Nanobody mutations at the surface of a clostridial thioredoxin

The target is a thioredoxin from Clostridia, one of a family of small proteins that reduce disulfide bonds. Its site is a largely helical surface, with aromatic and small hydrophobic side chains bordered by polar residues and loops. All structures and binding outcomes here are computed, and none has been measured.

Target sequence: MKVINEAEFANEVKDGLVLVDFYADWCGPCKMLSPLLEEINSEDENIKIVKVNVDNSQFLANYFDIKSIPTLVLLKDGQFIHRLTGFRPKSVIKKLISQGK

Starting nanobody, 119 residues: QWQLVESGGGLVQAGGSLRLSCTASGFTFSSYNFGWYRQTAGNEREWVAFIRSSGSTKYADSVKGRFTISRDNAKNTVYLQMNSLKPEDTAVYYCATADKRYSFLFDYWGQGTPVTVSS

A model of the two together, with the target as the first chain:
């Protein structure tokens, strides 16, 4: 899964269904979430999953009002659909993704 | 199509204050979001402050409590009031406007105004 910065963000999320994982390197639950996202990415050809490090992208974290990590934001064609805060099981994440299909 | 012109930069001693201005030309200034960024030589631009068309504001942690972004829609101007300046605030300051369709995309930038804070 690609870690993207502020400059790359618009191009990565403007088309299609994109799940954005807001994380930080010091975040234990974020590390636990990452393998679940890798599984989903390998199983679902219609979702794009990207990562944003909140310590390197203060603007994006503030723009999306990220108050806790991990936070998953679902975008469709660059428009906000849903968000999910905290660590969640794979089935809950897949249910979130299906709401954008 | 957009013109953004920053002014108000200069040399100031640590602890001092400066007020930067960014005058924009455009039909719908009041409907756009604006940001301030700064850049030192050899480094990427660093986000400083953001103001929405609604007037709500956000700040980078390094400037929170010291800097205030504001807007005057009648004058098509965005301001950055910089108080309690430190040498690490030395940079070229840029004003930028966000894309109308994607409010997180800054696609037009001013030329910048240099700020030097001496110790």
């Amino acid at each position: 899964m690609k870690v993207i910065n502020e400059a790359e963000f618009a191009n990565e999320v403007k088309d299609g269904l994109v799940l954005v994982d807001f994380y930080a390197d010091w975040c234990g639950p974020c590390k636990m979430l990452s393998p679940l996202l890798e599984e989903i990415n390998s199983e679902d050809e219609n979702i794009k999953i990207v990562k944003v490090n909140v310590d390197n992208s203060q603007f994006l974290a503030n723009y999306f009002d990220i108050k806790s990590i991990p936070t998953l934001v679902l975008l469709k064609d660059g428009q906000f659909i849903h968000r999910l805060t905290g660590f969640r099981p794979k089935s809950v994440i897949k249910k979130l993704i299906s709401q954008g299909k | 199509q957009w013109q953004l012109v920053e002014s108000g930069g200069g040399l100031v001693q640590a602890g001092g204050s400066l007020r930067l201005s960014c005058t924009a030309s455009g039909f719908t200034f009041s409907s756009y979001n604006f940001g301030w960024y700064r850049q030192t030589a050899g480094n990427e631009r660093e986000w400083v402050a953001f103001i929405r068309s609604s007037g709500s504001t956000k700040y980078a942690d390094s400037v929170k409590g010291r800097f205030t972004i504001s807007r005057d829609n009648a004058k098509n101007t965005v301001y950055l009031q910089m108080n309690s300046l430190k040498p690490e605030d030395t940079a070229v300051y840029y004003c930028a406007t966000a894309d109308k369709r994607y409010s997180f995309l800054f696609d037009y930038w001013g030329q910048g105004t240099p700020v030097t804070v001496s110790s």

Numbering runs sequentially along each chain. At the start, the binder's CDR3 loop places F104 against target F9, A10, V13, Y63 and F64, while CDR2 meets target F59, N62, Y63 and D65. Each mutant is built from, and compared with, the baseline, meaning the best design so far.

1. Problem: What does K58N, in CDR2, do to the strength of the complex? Solution: It is predicted to weaken it. Binder K58 rests against target N62 and forms a salt bridge with target D65, whereas asparagine keeps only the N62 contact. The mutation removes both a charge and a long hydrocarbon stem, so we cannot tell from this comparison which matters. The baseline keeps K58.

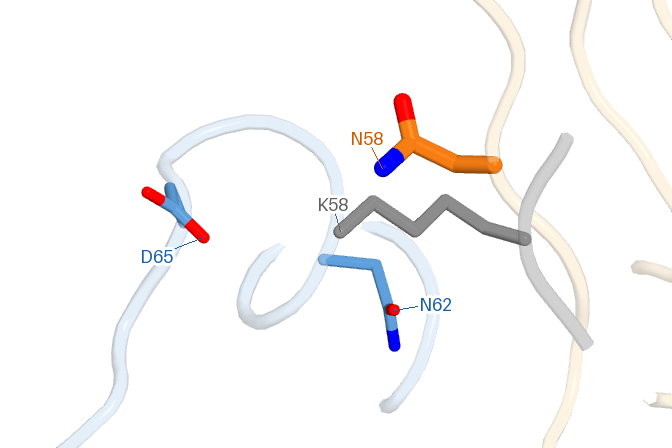
K58N beside target N62 and D65, with the old side chain in gray, the new one in orange and target residues in blue. The close-ups each come from a single predicted structure, whose polar contacts are dashed; the discussion ignores those that don't recur across predictions.

2. Problem: Would the CDR3 mutant F104Y outcompete the baseline for the target? Solution: Yes, the prediction is that it would. Tyrosine preserves the ring's contacts with target F9, A10, V13, Y63 and F64 and adds a hydrogen bond to the backbone of target G78. Its hydroxyl probably secures a ring that already suits this hydrophobic patch. F104Y joins the baseline.

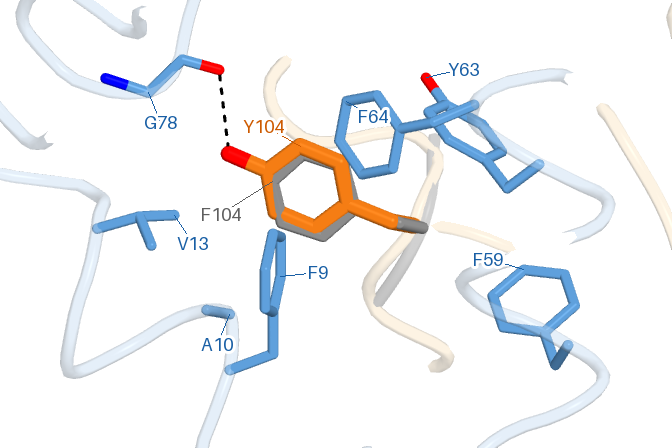
F104Y among target F9, A10, V13, F59, Y63, F64 and G78.

3. Problem: Does Y104E compromise recognition of the target? Solution: Yes, predicted recognition suffers severely. Binder Y104 covers the hydrophobic patch and bonds to target G78, but with glutamate there, the nanobody has no reliable modelled position. A likely reason is that a carboxylate is costly to bury and cannot replace a ring's broad nonpolar face. Y104 stays.

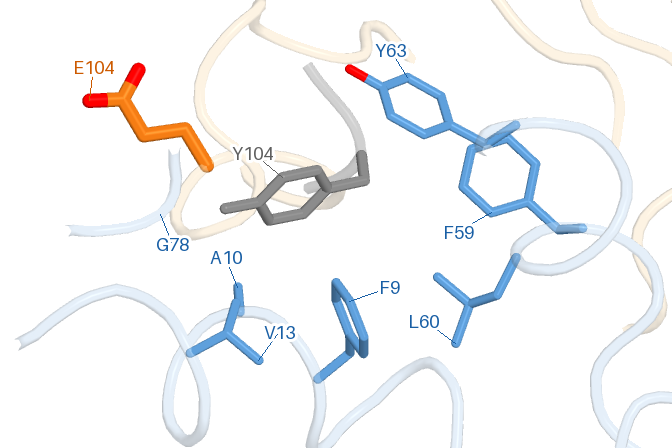
Y104E laid onto the baseline's pose, near target F9, A10, V13, F59, L60, Y63 and G78.

4. Problem: Does the CDR3 pair Y102D/Y104M do anything to binding at all? Solution: Yes, it greatly weakens predicted binding. In the baseline, binder Y102 lies against target K14 and G78, beside the patch that binder Y104 occupies. The mutant gives no trustworthy complex. Losing both rings plausibly strips away too much packing, though we cannot divide the blame. Neither mutation is kept.

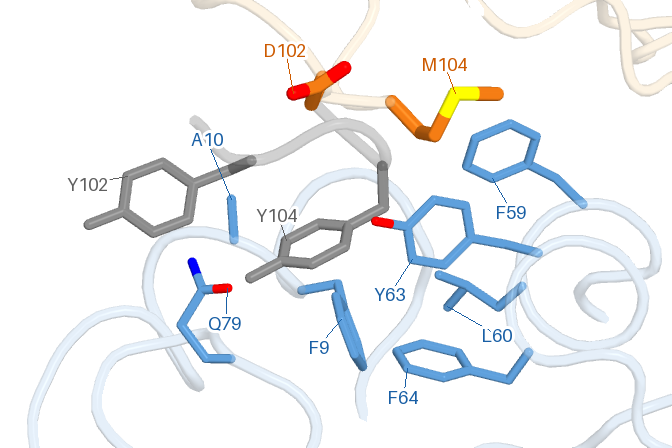
Y102D/Y104M with target F9, A10, F59, L60, Y63, F64 and Q79.

5. Problem: Will K58S/Y104F let the binder engage the target more strongly? Solution: No, it is expected to engage far less strongly. Serine gives up the salt bridge to target D65 and only grazes target N62. Phenylalanine still covers the hydrophobic patch, even reaching target F59, but loses the hydrogen bond to target G78. Mutant 2 already favors tyrosine here, and the short serine may add to the cost. The baseline stands.

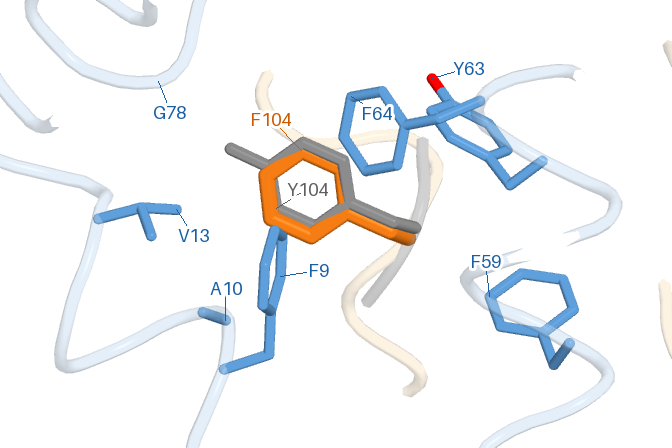
Y104F among target F9, A10, V13, F59, Y63, F64 and G78.

6. Problem: What does F50Y/T57A, in CDR2, do to the strength of the complex? Solution: It strengthens the modelled complex. Binder residue 50 lies against target F59 and Y63 with either ring, and residue 57 makes no lasting target contact before or after. The contacts therefore leave the gain unexplained, and neither mutation can take the credit alone. Both enter the baseline.

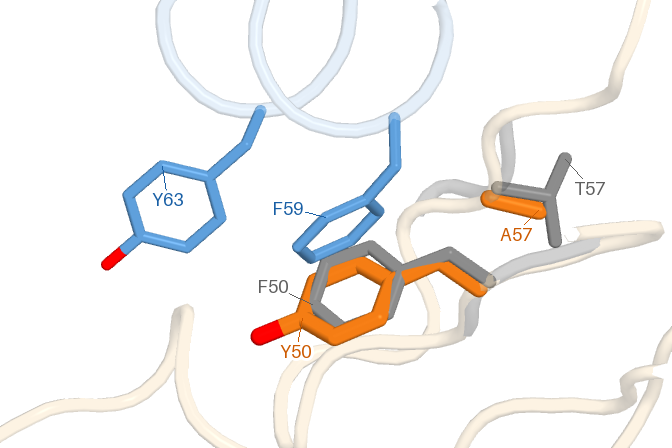
F50Y/T57A with target F59 and Y63.

7. Problem: Would Y102Q/Y104I/F106M outcompete the baseline for the target? Solution: No, it is predicted to lose by a wide margin. Three CDR3 rings go at once: Y102 from target K14 and G78, Y104 from the hydrophobic patch, and F106 from target F59. No dependable bound arrangement emerges. Isoleucine and methionine are still hydrophobic, but this combination may lack the shape that the rings supply. All three rings stay.

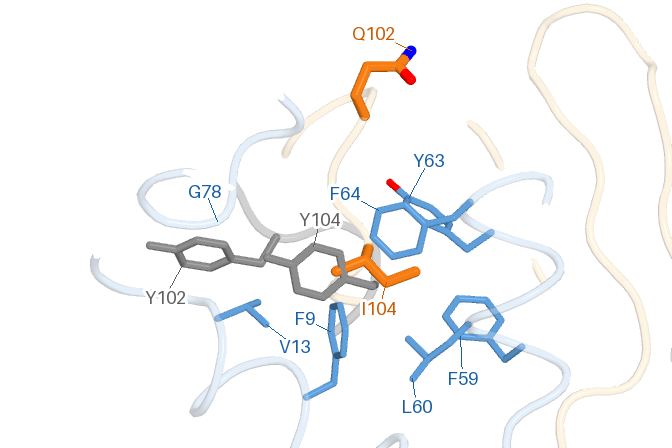
Y102Q/Y104I with target F9, V13, F59, L60, Y63, F64 and G78.

8. Problem: Does Y104W compromise recognition of the target? Solution: Yes, computed recognition is much poorer. Tryptophan still touches target F9, A10, V13, Y63 and F64 and still bonds to the backbone of target G78. Only a contact with target F59, which tyrosine makes in this baseline, disappears. That hardly explains so large a drop, although the bulkier ring may fit less comfortably. The baseline retains Y104.

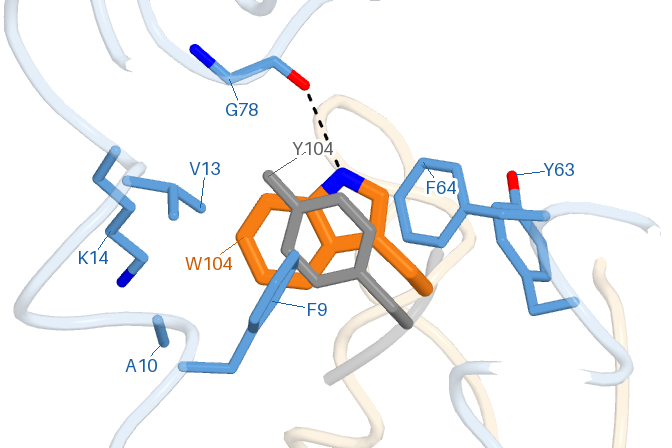
Y104W among target F9, A10, V13, K14, Y63, F64 and G78.

9. Problem: Does L105F, in CDR3, do anything to binding at all? Solution: Yes, predicted binding falls sharply. Both leucine and phenylalanine sit against target A10, so the contacts offer no explanation. Perhaps a rigid ring is harder to accommodate against this helix than a smaller, more adaptable side chain. L105 remains.

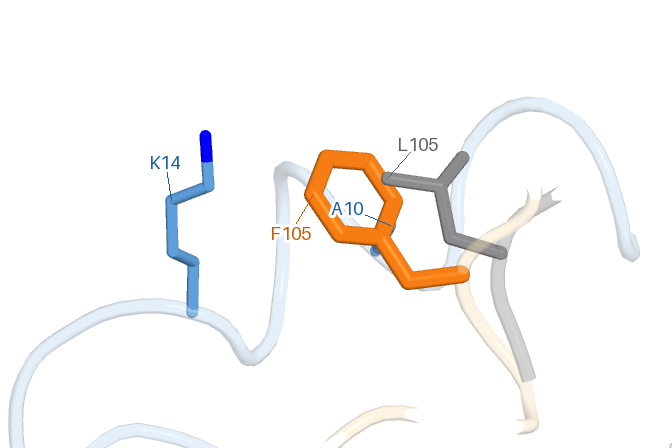
L105F beside target A10 and K14.

10. Problem: Will L105V let the binder engage the target more strongly? Solution: No, less strongly, according to the prediction. Valine keeps the contact with target A10, while binder Y102 loses its packing against target K14 and gains a hydrogen bond to the backbone of target D77. The shorter side chain may alter how CDR3 settles. With larger and smaller replacements both behind it, leucine appears well sized and stays.

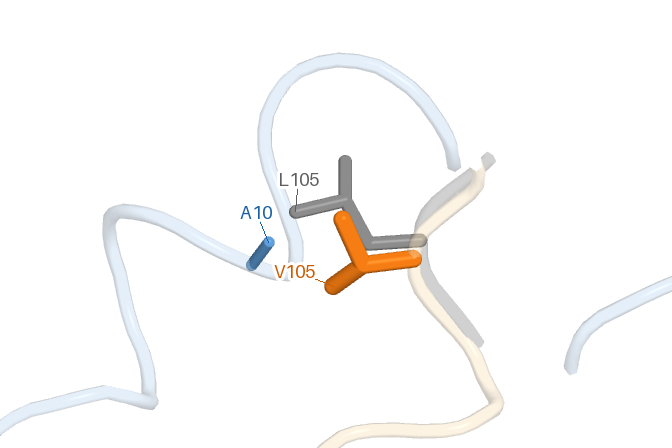
L105V beside target A10.

11. Problem: What does Y50V do to the strength of the complex? Solution: It is predicted to weaken it greatly. Binder Y50 lies against the rings of target F59 and Y63, and the valine mutant cannot be placed on the target with confidence. Valine is probably too short to span that aromatic pair. The baseline keeps Y50.

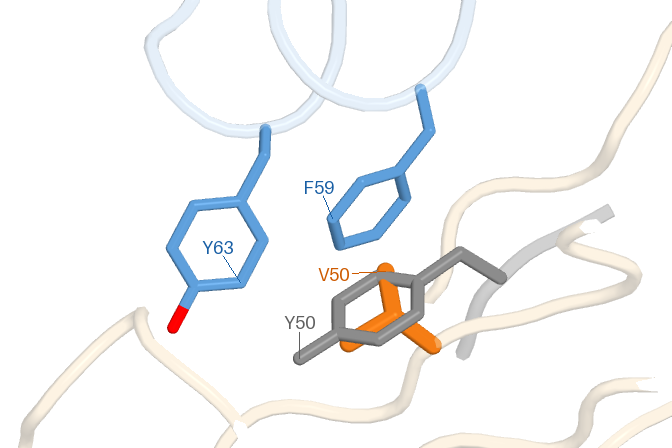
Y50V with target F59 and Y63.

12. Problem: Would F34M/D99N/S103P outcompete the baseline for the target? Solution: Yes, on the computed evidence it plausibly would. Binder positions 34, in CDR1, and 99, in CDR3, have no persistent target contact in either form. At position 103, proline gives up serine's hydrogen bond to target Y63 but stays against that residue. Proline might stiffen CDR3 in a useful shape, or the other mutations might help indirectly. All three are carried forward, their contributions unresolved.

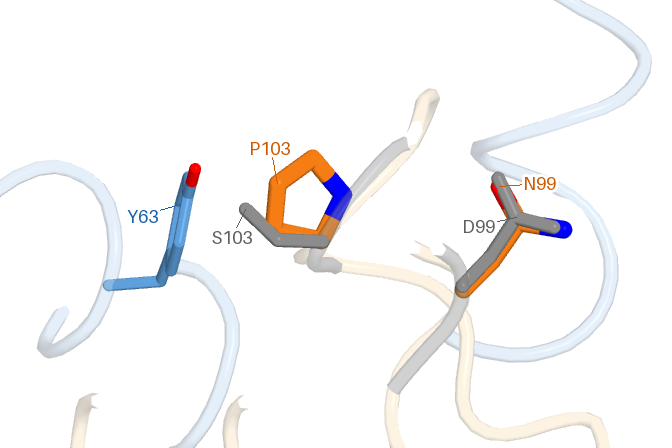
D99N/S103P with target Y63.

13. Problem: Does K58L compromise recognition of the target? Solution: No, predicted recognition improves. Leucine keeps the contact with target N62 and loses the salt bridge to target D65, just as asparagine does in mutant 1 with the opposite result. The salt bridge is thus dispensable in these models, and we may infer that nonpolar packing against target N62 matters more. K58L joins the baseline.

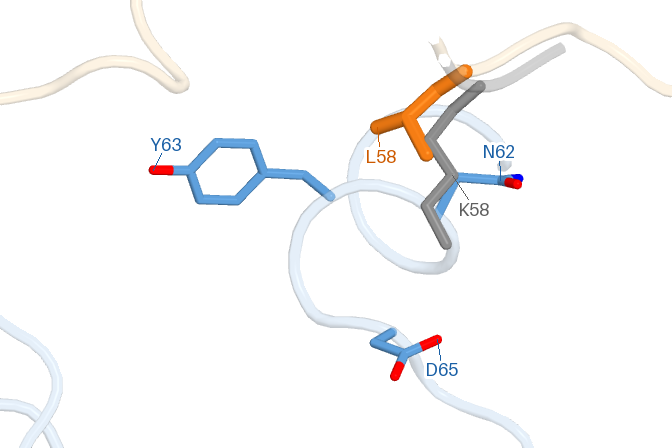
K58L beside target N62, Y63 and D65.

14. Problem: Does Y50F/Y104W do anything to binding at all? Solution: Yes, it weakens modelled binding. Phenylalanine keeps the contacts with target F59 and Y63. Tryptophan retains the hydrophobic patch and the backbone hydrogen bond, and adds packing against target F59 and G78, so touching more residues need not help. The loss is milder than for Y104W alone, but the baseline has changed, so we cannot call Y50F a rescue. Both tyrosines stay.

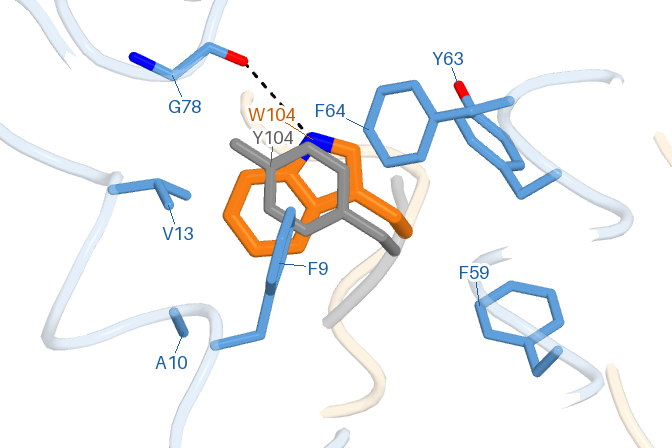
Y104W among target F9, A10, V13, F59, Y63, F64 and G78.

15. Problem: Will Y50A/Y59F/Y102F let the binder engage the target more strongly? Solution: No, weaker engagement is expected. Alanine loses target Y63 and scarcely reaches target F59. Binder residue 59, in CDR2, still just brushes target N62, and binder F102 still meets target K14 and G78. Binder R52 gains a hydrogen bond to the backbone of target Y63. Lost packing at position 50 is a plausible cause, though it is not isolated here. The baseline is unchanged.

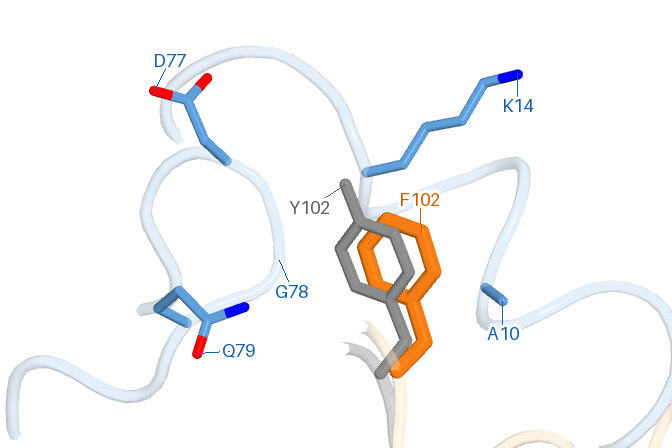
Y102F with target A10, K14, D77, G78 and Q79.

16. Problem: What does R52I/Y59N/P103V do to the strength of the complex? Solution: It leaves the predicted complex far weaker. In the baseline, binder R52 and Y59 only skim target Y63 and N62, respectively, while binder P103 rests on target Y63. The mutant has no convincing docked position. Such modest contacts explain little, and the mutations may instead disturb the shapes of CDR2 and CDR3. None is kept.

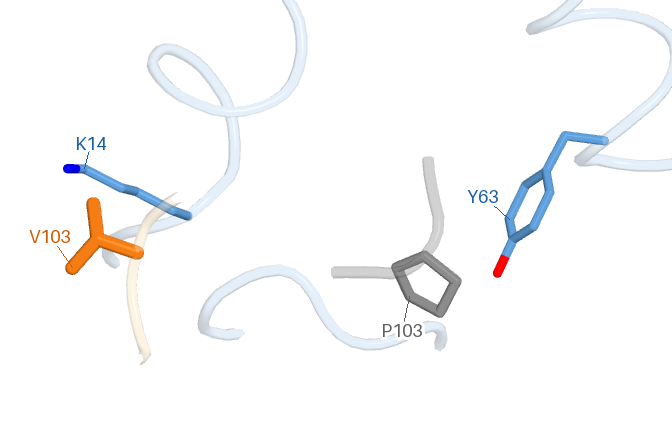
P103V laid onto the baseline's pose, near target K14 and Y63.

17. Problem: Would Y50K/Y102L/L105V outcompete the baseline for the target? Solution: No, it is expected to lose heavily. Lysine puts a charge where a ring meets target F59 and Y63, leucine replaces the ring against target K14 and G78, and valine shortens the side chain on target A10. The modelled complex is too uncertain to assign new contacts. L105V is unfavorable alone in mutant 10, and the lost rings probably compound that. The baseline holds.

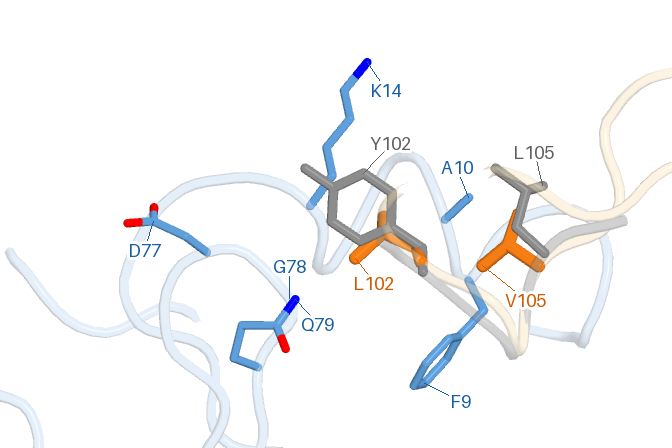
Y102L/L105V with target F9, A10, K14, D77, G78 and Q79.

18. Problem: Does L58F/P103I compromise recognition of the target? Solution: Yes, predicted recognition is badly compromised. Binder L58 and P103 sit against target N62 and Y63, respectively, but their replacements yield no reliable binding geometry. Phenylalanine could crowd its surroundings, and isoleucine could loosen the loop, though the pair does not separate these possibilities. Neither is adopted.

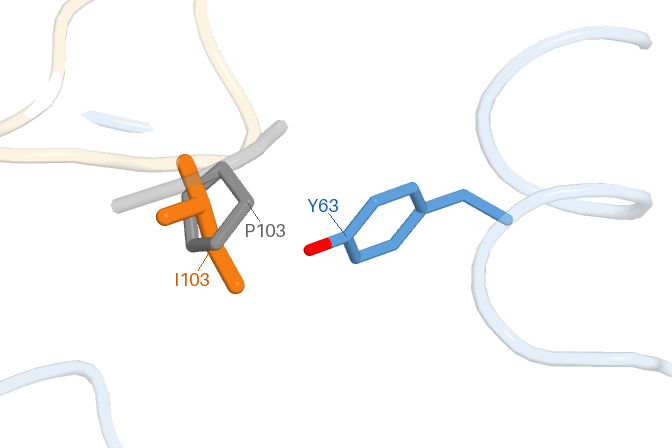
P103I beside target Y63.

The best design overall is mutant 13, which carries F34M/F50Y/T57A/K58L/D99N/S103P/F104Y. It is predicted to bind far better than the start, and its interface is modelled with confidence.

Final sequence: QWQLVESGGGLVQAGGSLRLSCTASGFTFSSYNMGWYRQTAGNEREWVAYIRSSGSALYADSVKGRFTISRDNAKNTVYLQMNSLKPEDTAVYYCATANKRYPYLFDYWGQGTPVTVSS

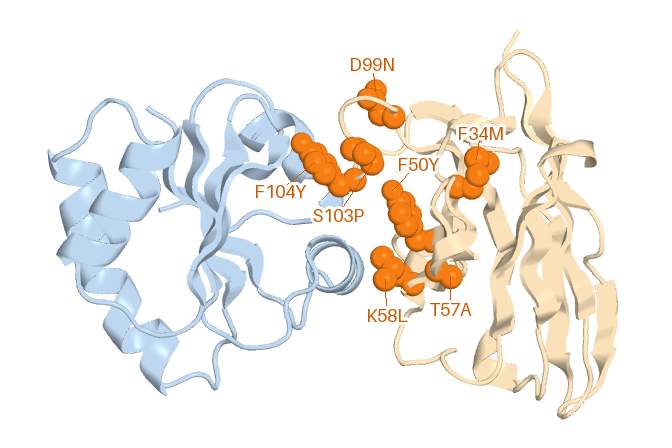
The whole final complex, with the target in pale blue, the binder in pale orange and the side chains that differ from the start as orange spheres.

What, then, does this target want from a binder? The predictions favor tyrosine at binder position 104, covering target F9, A10, V13, Y63 and F64 while bonding to the backbone of target G78. They favor another ring at position 50 against target F59 and Y63, and leucines at positions 58 and 105 against target N62 and A10, respectively.

Around these, the preferred design places Y102 against target K14 and G78, P103 against target Y63 and F106 against target F59, although these positions are varied only in combinations. Other contacts go untested: framework W47 lies against target Q58, F59 and N62, framework Y37 hydrogen-bonds to target E6, and the backbones of binder D61 and R101 bond to target Q58 and Q79, respectively.

The predictions advise against glutamate or tryptophan at binder position 104, valine at 50, asparagine at 58, phenylalanine or valine at 105, and removing several CDR3 rings together. Overall, they favor aromatic and aliphatic side chains of fitting size, even at the price of a salt bridge.